Researcher: A lone tryptophan sits among the helices that form this site on the target, a tail assembly chaperone from Limosilactobacillus. We start from a minibinder of 71 residues.

Target: MMELTVNNKELQLKFNFSSLSLWEEKILDSEGNKQDDAEMFDAIFTGLVQKSPRMLVNIINGGLAYLKNDKPSYSEVFDAVSELMGSEGVDKLAQDLMAELTANGFFKGSMKQWINSIKRQIKGYDKFFKELKKPAKSATPEEKKNYQQMVRRYQLLKDQSKPLLDEFDKMLKDTETTL

Starting binder: QRYFRSLSVLLFFLFMKLFFDEIKNGFGKNPKEAIKEFKKAYEKYSKEFSFSSERFRKKFEKIVKRLEKEL

Computed backbone of the complex, before any changes:
């Protein structure tokens, strides 16, 4: 059971519909718009796997939403989480949040759906890439160079995304095998 | 501060940029035909994209409209 000490009070984290309501209001897309649940969880789980300090604060802030009028301010939560990161470390905090979220069947299901959808998305891009043809023998040197650069950019993108996906899979498996 | 990156969306925009650049390179000097072929390829493979093709269809349409405006 995960707790946060704020203003010398130990507050229990609870991830429930109050958390969802707060996240829907506060976790916005790059244009400042509200997102549907799938997009919101995409942002949340991206931040969790990247161990983004600001996202970790926002996740925890939602875990206190059930307190309503007794909920600490965002600023108070930010300060408390910053202290916890300093004493416990960002990696440990992210792992603890992962375990707390997976204790709820809805959030666990959302995590599994998220990683599977990212893997499916990458498979779709591989099929799209296979439809692209090599330059013809008559292609200019510039056209051949552009194709080689595209192949390198595509490979780089895949190499950057795979470690994130592997880390999330590891975190999820670690919470399942602690029995 | 409340604007957070989403991996699925980031991957989508990066891949769409890469795939349009490749299609455009294959068609060279005819950007209208490149956009037409880009739309065809998206429709063919949209089912393979994450979450649902409907979710990303609006984002794809914005990409296409921006590309058409630049022409």
């Amino acid at each position: 059971m995960m707790e946060l000490t704020v203003n010398n009070k130990e507050l229990q984290l609870k991830f429930n519909f109050s958390s969802l309501s707060l996240w829907e209001e506060k976790i916005l897309d790059s244009e400042g718009n509200k997102q549907d649940d799938a997009e919101m969880f995409d942002a949340i789980f991206t931040g969790l796997v990247q161990k983004s300090p600001r996202m970790l604060v926002n996740i925890i802030n939602g875990g206190l939403a059930y307190l309503k009028n007794d909920k600490p301010s965002y600023s108070e939560v930010f300060d408390a989480v910053s202290e916890l990161m300093g004493s416990e470390g960002v990696d440990k905090l992210a792992q603890d949040l992962m375990a707390e979220l997976t204790a709820n069947g809805f959030f666990k299901g959302s995590m599994k759906q998220w990683i599977n959808s990212i893997k499916r998305q990458i498979k779709g891009y591989d099929k799209f890439f296979k439809e692209l043809k090599k330059p013809a023998k008559s292609a200019t040197p510039e056209e051949k160079k552009n194709y080689q650069q595209m192949v390198r950019r595509y490979q780089l993108l895949k190499d950057q995304s795979k470690p994130l996906l592997d880390e999330f899979d590891k975190m999820l498996k670690d919470t399942e095998t602690t029995l | 501060q409340r604007y957070f990156r989403s991996l699925s969306v980031l991957l989508f925009f990066l891949f769409m940029k890469l795939f349009f650049d490749e299609i455009k390179n294959g068609f060279g000097k005819n950007p209208k035909e490149a956009i037409k072929e880009f739309k065809k390829a998206y429709e063919k493979y949209s089912k393979e994209f994450s979450f649902s093709s409907e979710r990303f269809r609006k984002k794809f349409e914005k990409i296409v409209k921006r590309l058409e405006k630049e022409l």

How do they meet?

Modeller: Every structure and outcome here is computed, and none is measured. The binder's first helix runs from that tryptophan, target W114, past target L157 and Y125 toward L132. Its second helix lies against target G124, K127 and F128, and its third reaches acidic residues including target E39 and D42. Each mutant is compared with the template, meaning the best design so far.

Researcher: What does E48Y do in the binder's second helix?

Modeller: It underperforms in silico. E48 packs against target G124 and K127 and forms a salt bridge with the lysine, while tyrosine keeps only G124. The pose also shifts, and binder F15 leaves target Y154 and L157, so the cost may go beyond the lost charge pair.

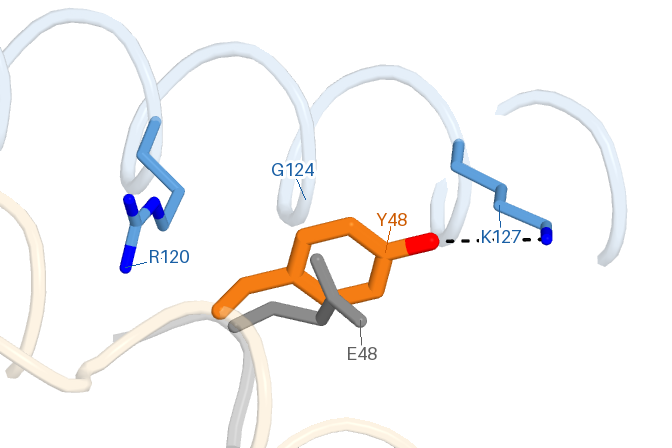
E48Y beside target R120, G124 and K127, with the old side chain gray, the new one orange and the target's residues blue. Each close-up shows one of several predicted models, with close polar atoms joined by dashes; the text follows the consensus of the predictions, so the two can differ.

Researcher: And I23L, in the first helix?

Modeller: Predicted binding is essentially unchanged. Leucine rests on target L132, which isoleucine only grazes, but binder E22 loses its contact with that same residue. It looks like an even trade, and the template stays.

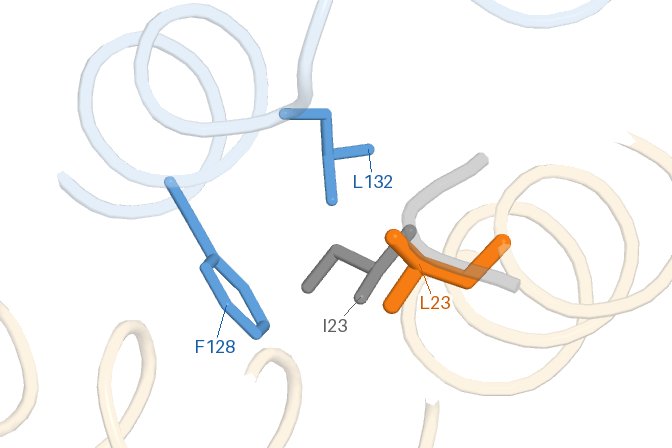
I23L with target F128 and L132.

Researcher: How about L14Q, earlier in that helix?

Modeller: It is predicted to boost binding. Glutamine packs against target L157, as leucine does, and its amide adds a hydrogen bond to target Q160. The position seems to suit a side chain with a nonpolar stem and a polar tip. Q14 enters the template.

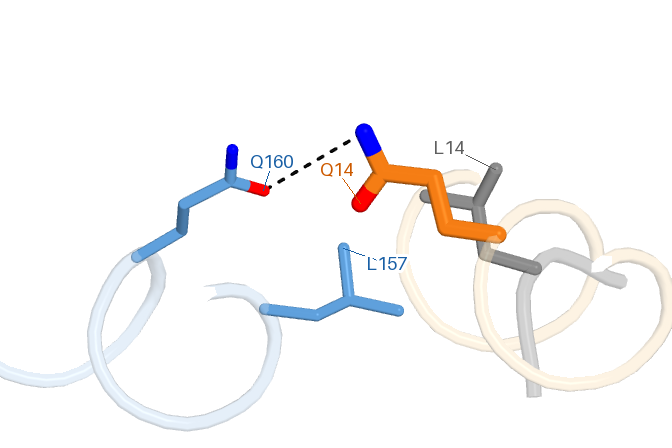
L14Q with target L157 and Q160.

Researcher: What about L11E, one helical turn back?

Modeller: That mutant underperforms badly in silico. L11 nestles against target I122 and S161, and with glutamate the binder has no reliable predicted placement. Burying a charge in such hydrophobic surroundings is probably too costly.

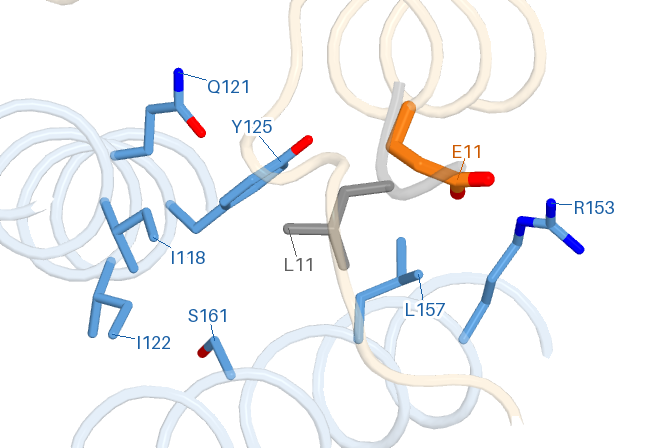
L11E among target residues including I118, I122, L157 and S161.

Researcher: How does F49M fare, in the second helix?

Modeller: It comes out level with the template in silico and is not kept. Phenylalanine covers target G124 and Y125, and methionine only G124. New packing by binder M16 on target F128 and binder I23 on target L132 may compensate.

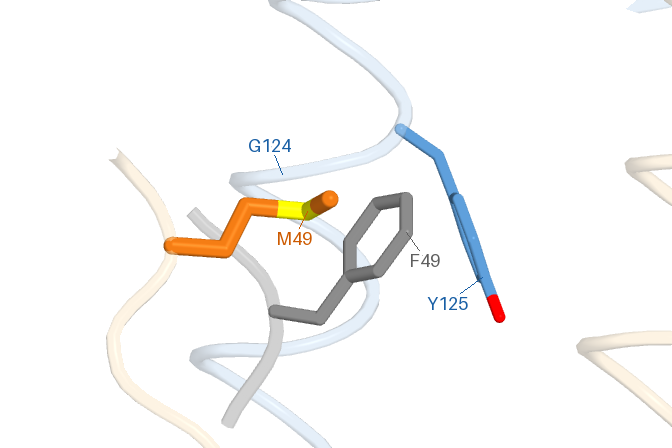
F49M with target G124 and Y125, the old binder overlaid on the new pose.

Researcher: Suppose we pair S6G, in the opening loop, with S8R, at the start of the first helix?

Modeller: The prediction hardly moves, so the template stands. Arginine keeps the backbone hydrogen bonds to target D42 and Q121 and stretches across W114, S117 and I118. Meanwhile glycine gives up most of serine's packing on D42, binder L7 leaves W114, and binder R55 swaps its salt bridge with D42 for one with target D29. Gains and losses apparently cancel.

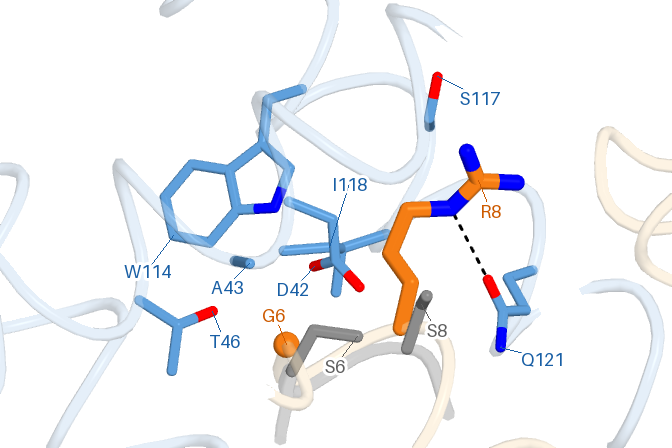
S8R and S6G with target residues including D42, W114, I118 and Q121.

Researcher: What of F12R, F15W, E48S and F51W together?

Modeller: They are predicted to diminish binding sharply, and no dependable pose emerges. In the template, F15 lies among target Y125, Y154, L157 and K158, and F12 skims Q121 and Y125. E48 pairs with target K127, and F51, in a loop, packs near target I118. Larger rings could crowd these surfaces, and arginine brings a charge close to them, but no single substitution can be blamed.

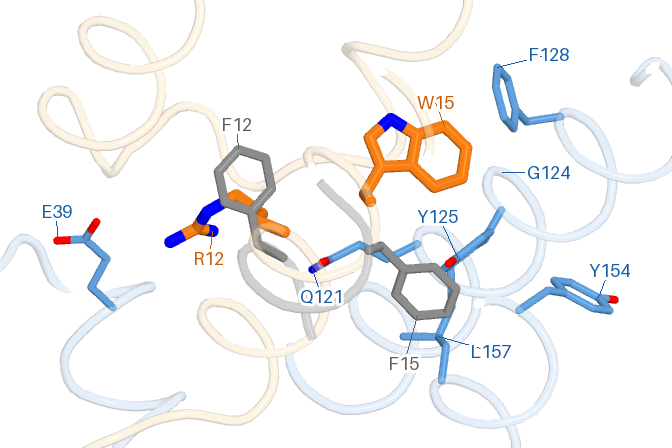
F15W and F12R with target residues including Q121, Y125, Y154 and L157.

Researcher: Does L11F behave differently from L11E?

Modeller: It too falls far below the template in silico. The ring keeps leucine's contacts with target I122 and S161 and adds I118, but binder S8 loses its backbone hydrogen bond to target Q121, and binder F49 leaves target Y125. I infer that size and shape matter here as well as hydrophobicity.

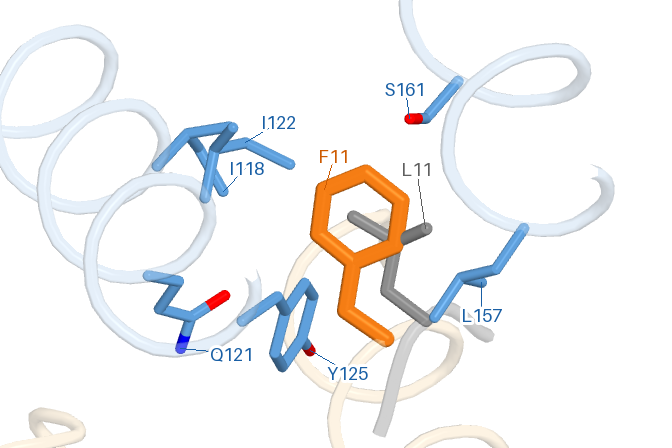
L11F among target residues including I118, Q121, I122 and S161.

Researcher: What happens with E22Y in the first helix and Y45F in the second?

Modeller: The pair outperforms in silico, and both are carried forward. Y22 keeps glutamate's contacts with target L132 and M150, extends to N146 and Y147, and hydrogen bonds to the backbone of K133. F45 gives up the hydrogen bond to target E131 but stays on F128 and adds G124. Both plausibly improve nonpolar coverage, though their contributions cannot be separated.

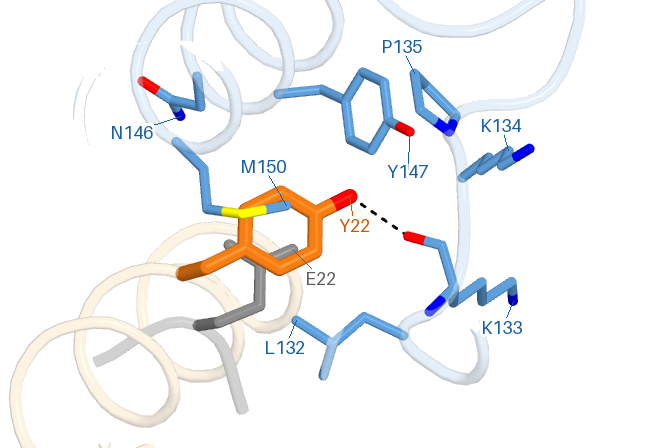
E22Y with target residues including L132, K133, N146, Y147 and M150.

Researcher: And F27L with E48D?

Modeller: They make no clear difference to predicted binding, and the template stays. L27, late in the first helix, reaches target K133, where phenylalanine has no lasting contact. The shorter D48 keeps the salt bridge to target K127 and avoids glutamate's close approach to the like-charged E131. Binder Y22, however, loses its packing on target N146.

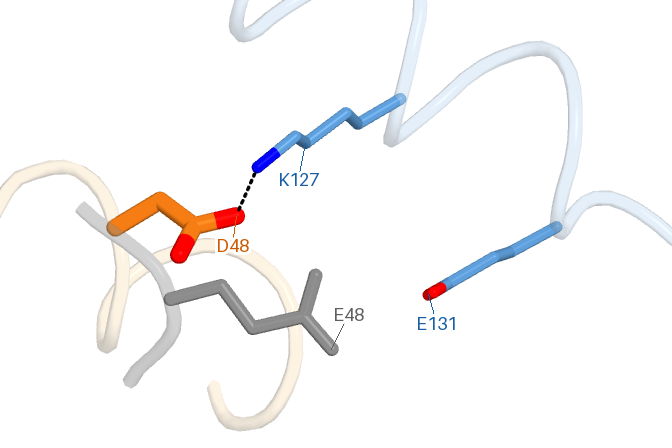
E48D with target K127 and E131.

Researcher: What if E48D comes with L18I in the first helix, and Q1S and Y3K in the opening loop?

Modeller: This mutant is predicted to boost binding and becomes the template. S1 retains just a light touch on target K26, losing glutamine's contact with L28. K3 drops tyrosine's packing on target D29 but hydrogen bonds to the backbone of S30. I18 keeps target M150, R153 and L157 while releasing Y154, and D48 now has no steady partner, so the K127 salt bridge appears dispensable. Binder L11 gains target L157 and binder F15 gains F128, but the contacts do not clearly explain the improvement.

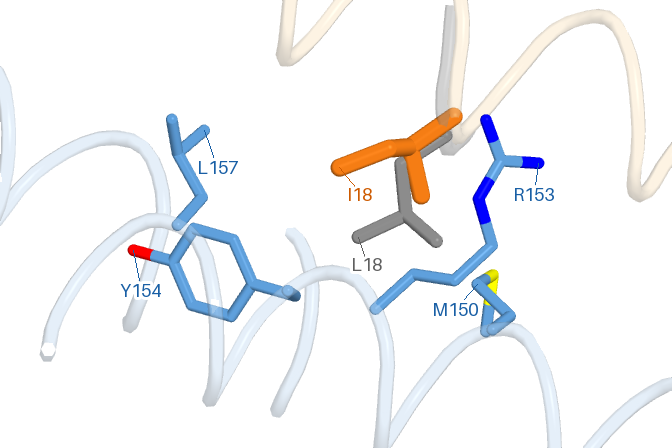
L18I with target M150, R153, Y154 and L157.

Researcher: How do S6G, V9G, F51L and R55K fare as a group?

Modeller: Predicted binding is diminished. In the third helix, R55 forms a salt bridge with target E39, whereas lysine only packs on A38. G6 loosens the contact with target D42, although G9 gains a backbone hydrogen bond to it. Position 51 has little contact either way, and binder L7 leaves target W114. The lost salt bridge is a plausible cause, but it is not isolated.

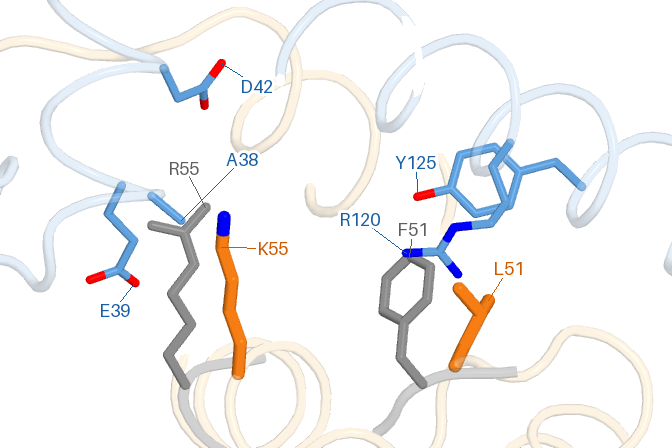
R55K and F51L with target residues including A38, E39, D42 and Y125.

Researcher: What about F15Q and I18Y, both in the first helix?

Modeller: The mutant underperforms by a wide margin in silico. F15 sits among the rings of target Y125, F128 and Y154, and glutamine keeps only Y125. Y18 holds target M150 and R153 but loses L157, and the pose shifts. Weakening that aromatic cluster probably hurts, though the bulkier residue at 18 may contribute.

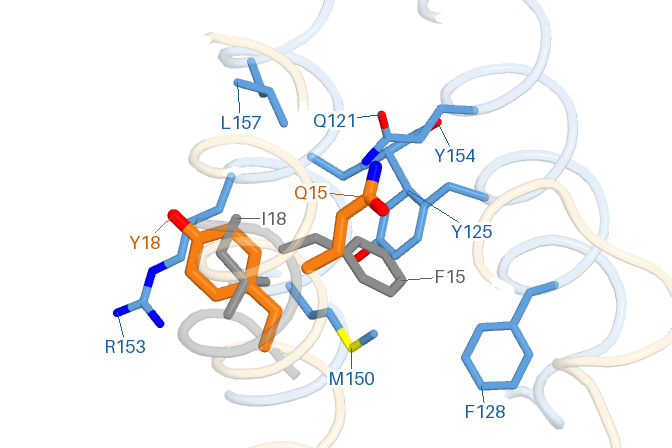
I18Y and F15Q with target residues including Y125, F128, M150, R153 and Y154.

Researcher: And the combination of S6Q, F15L, F19Q and F51Y?

Modeller: A steep loss of binding is predicted, with no trustworthy pose. S6 ordinarily rests on target D42, while F51 has no steady contact in this template. F15 fills the aromatic cluster, and F19 packs on target F128 and L132. Removing both rings likely strips much of the hydrophobic face, although the other substitutions could play a part.

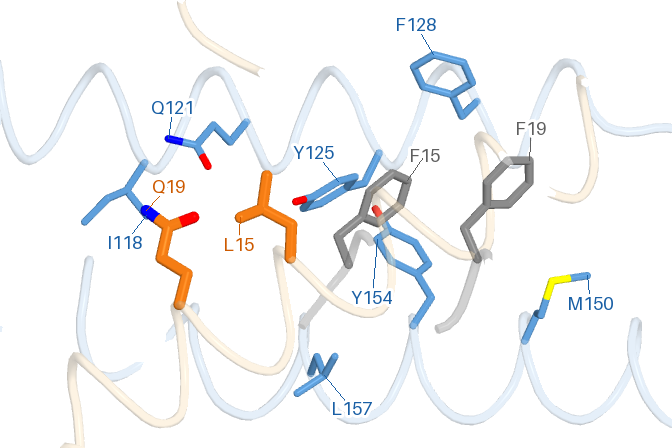
F15L and F19Q with target residues including Y125, F128, M150 and Y154.

Researcher: What do L11A, F12K, D21S and F45L give?

Modeller: They underperform severely in silico, and the binder cannot be placed with confidence. Alanine is probably too small to replace L11 against target I122 and L157. Lysine puts a charge where F12 brushes target Q121 and Y125, and serine cannot make D21's salt bridge to target R153. Leucine removes the F45 ring from target Y125 and F128. Any of these could matter.

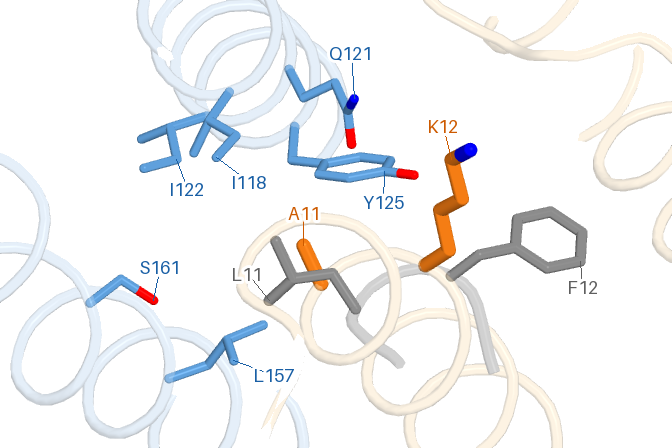
L11A and F12K with target residues including Q121, I122, Y125 and L157.

Researcher: What about V9G, early in the first helix, with S50G, in the loop after the second?

Modeller: This pair outperforms in silico and is kept. Valine only grazes target D42, while G9 makes a backbone hydrogen bond to it. Neither residue at 50 holds a target contact, but neighbouring F49 gains target F128 and E131, perhaps because glycine frees the loop. V9G also appears in an underperforming mutant, so it cannot take the credit alone.

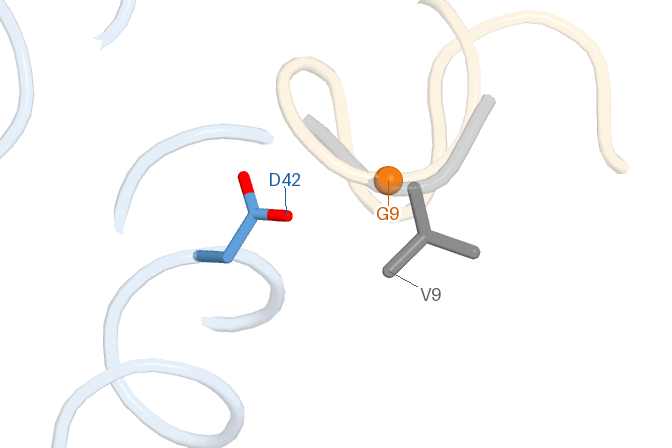
V9G with target D42.

Researcher: Which design is best overall?

Modeller: That one, which far outperforms the start in silico and has a confidently predicted interface. It carries Q1S, Y3K, V9G, L14Q, L18I, E22Y, Y45F, E48D and S50G.

Final binder: SRKFRSLSGLLFFQFMKIFFDYIKNGFGKNPKEAIKEFKKAYEKFSKDFGFSSERFRKKFEKIVKRLEKEL

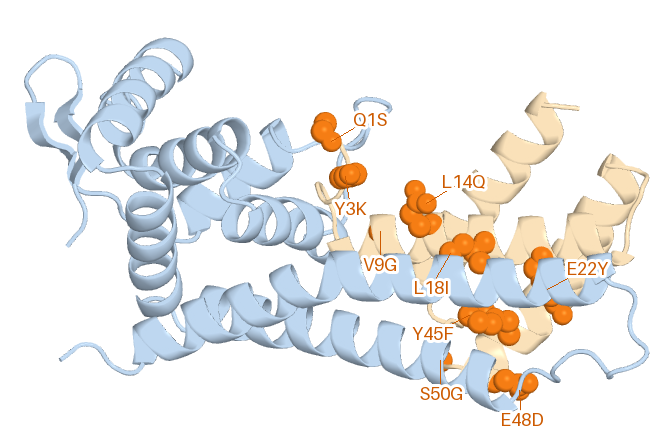
The final complex, with the target pale blue, the binder pale orange and side chains that differ from the start as orange spheres.

Researcher: So what does this target want from a binder?

Modeller: The predictions favor a first helix anchored by backbone hydrogen bonds from positions 7 to 9 to target D42, with binder L7 against target W114. They favor leucine at 11 against target I122 and L157, and phenylalanines at 15, 19 and 45 around target Y125 and F128. Glutamine suits 14, and tyrosine at 22, introduced alongside F45, reaches target Y147 and M150. At the edges, the best design pairs binder D21 with target R153, and binder R55 with target E39 and D42.

Positions 23 and 49 tolerate the hydrophobic swaps tried, and 48 accepts aspartate more readily than tyrosine. The predictions argue against a charge or a large ring at 11. They also disfavor every mutant that replaces F15, though it is never changed alone.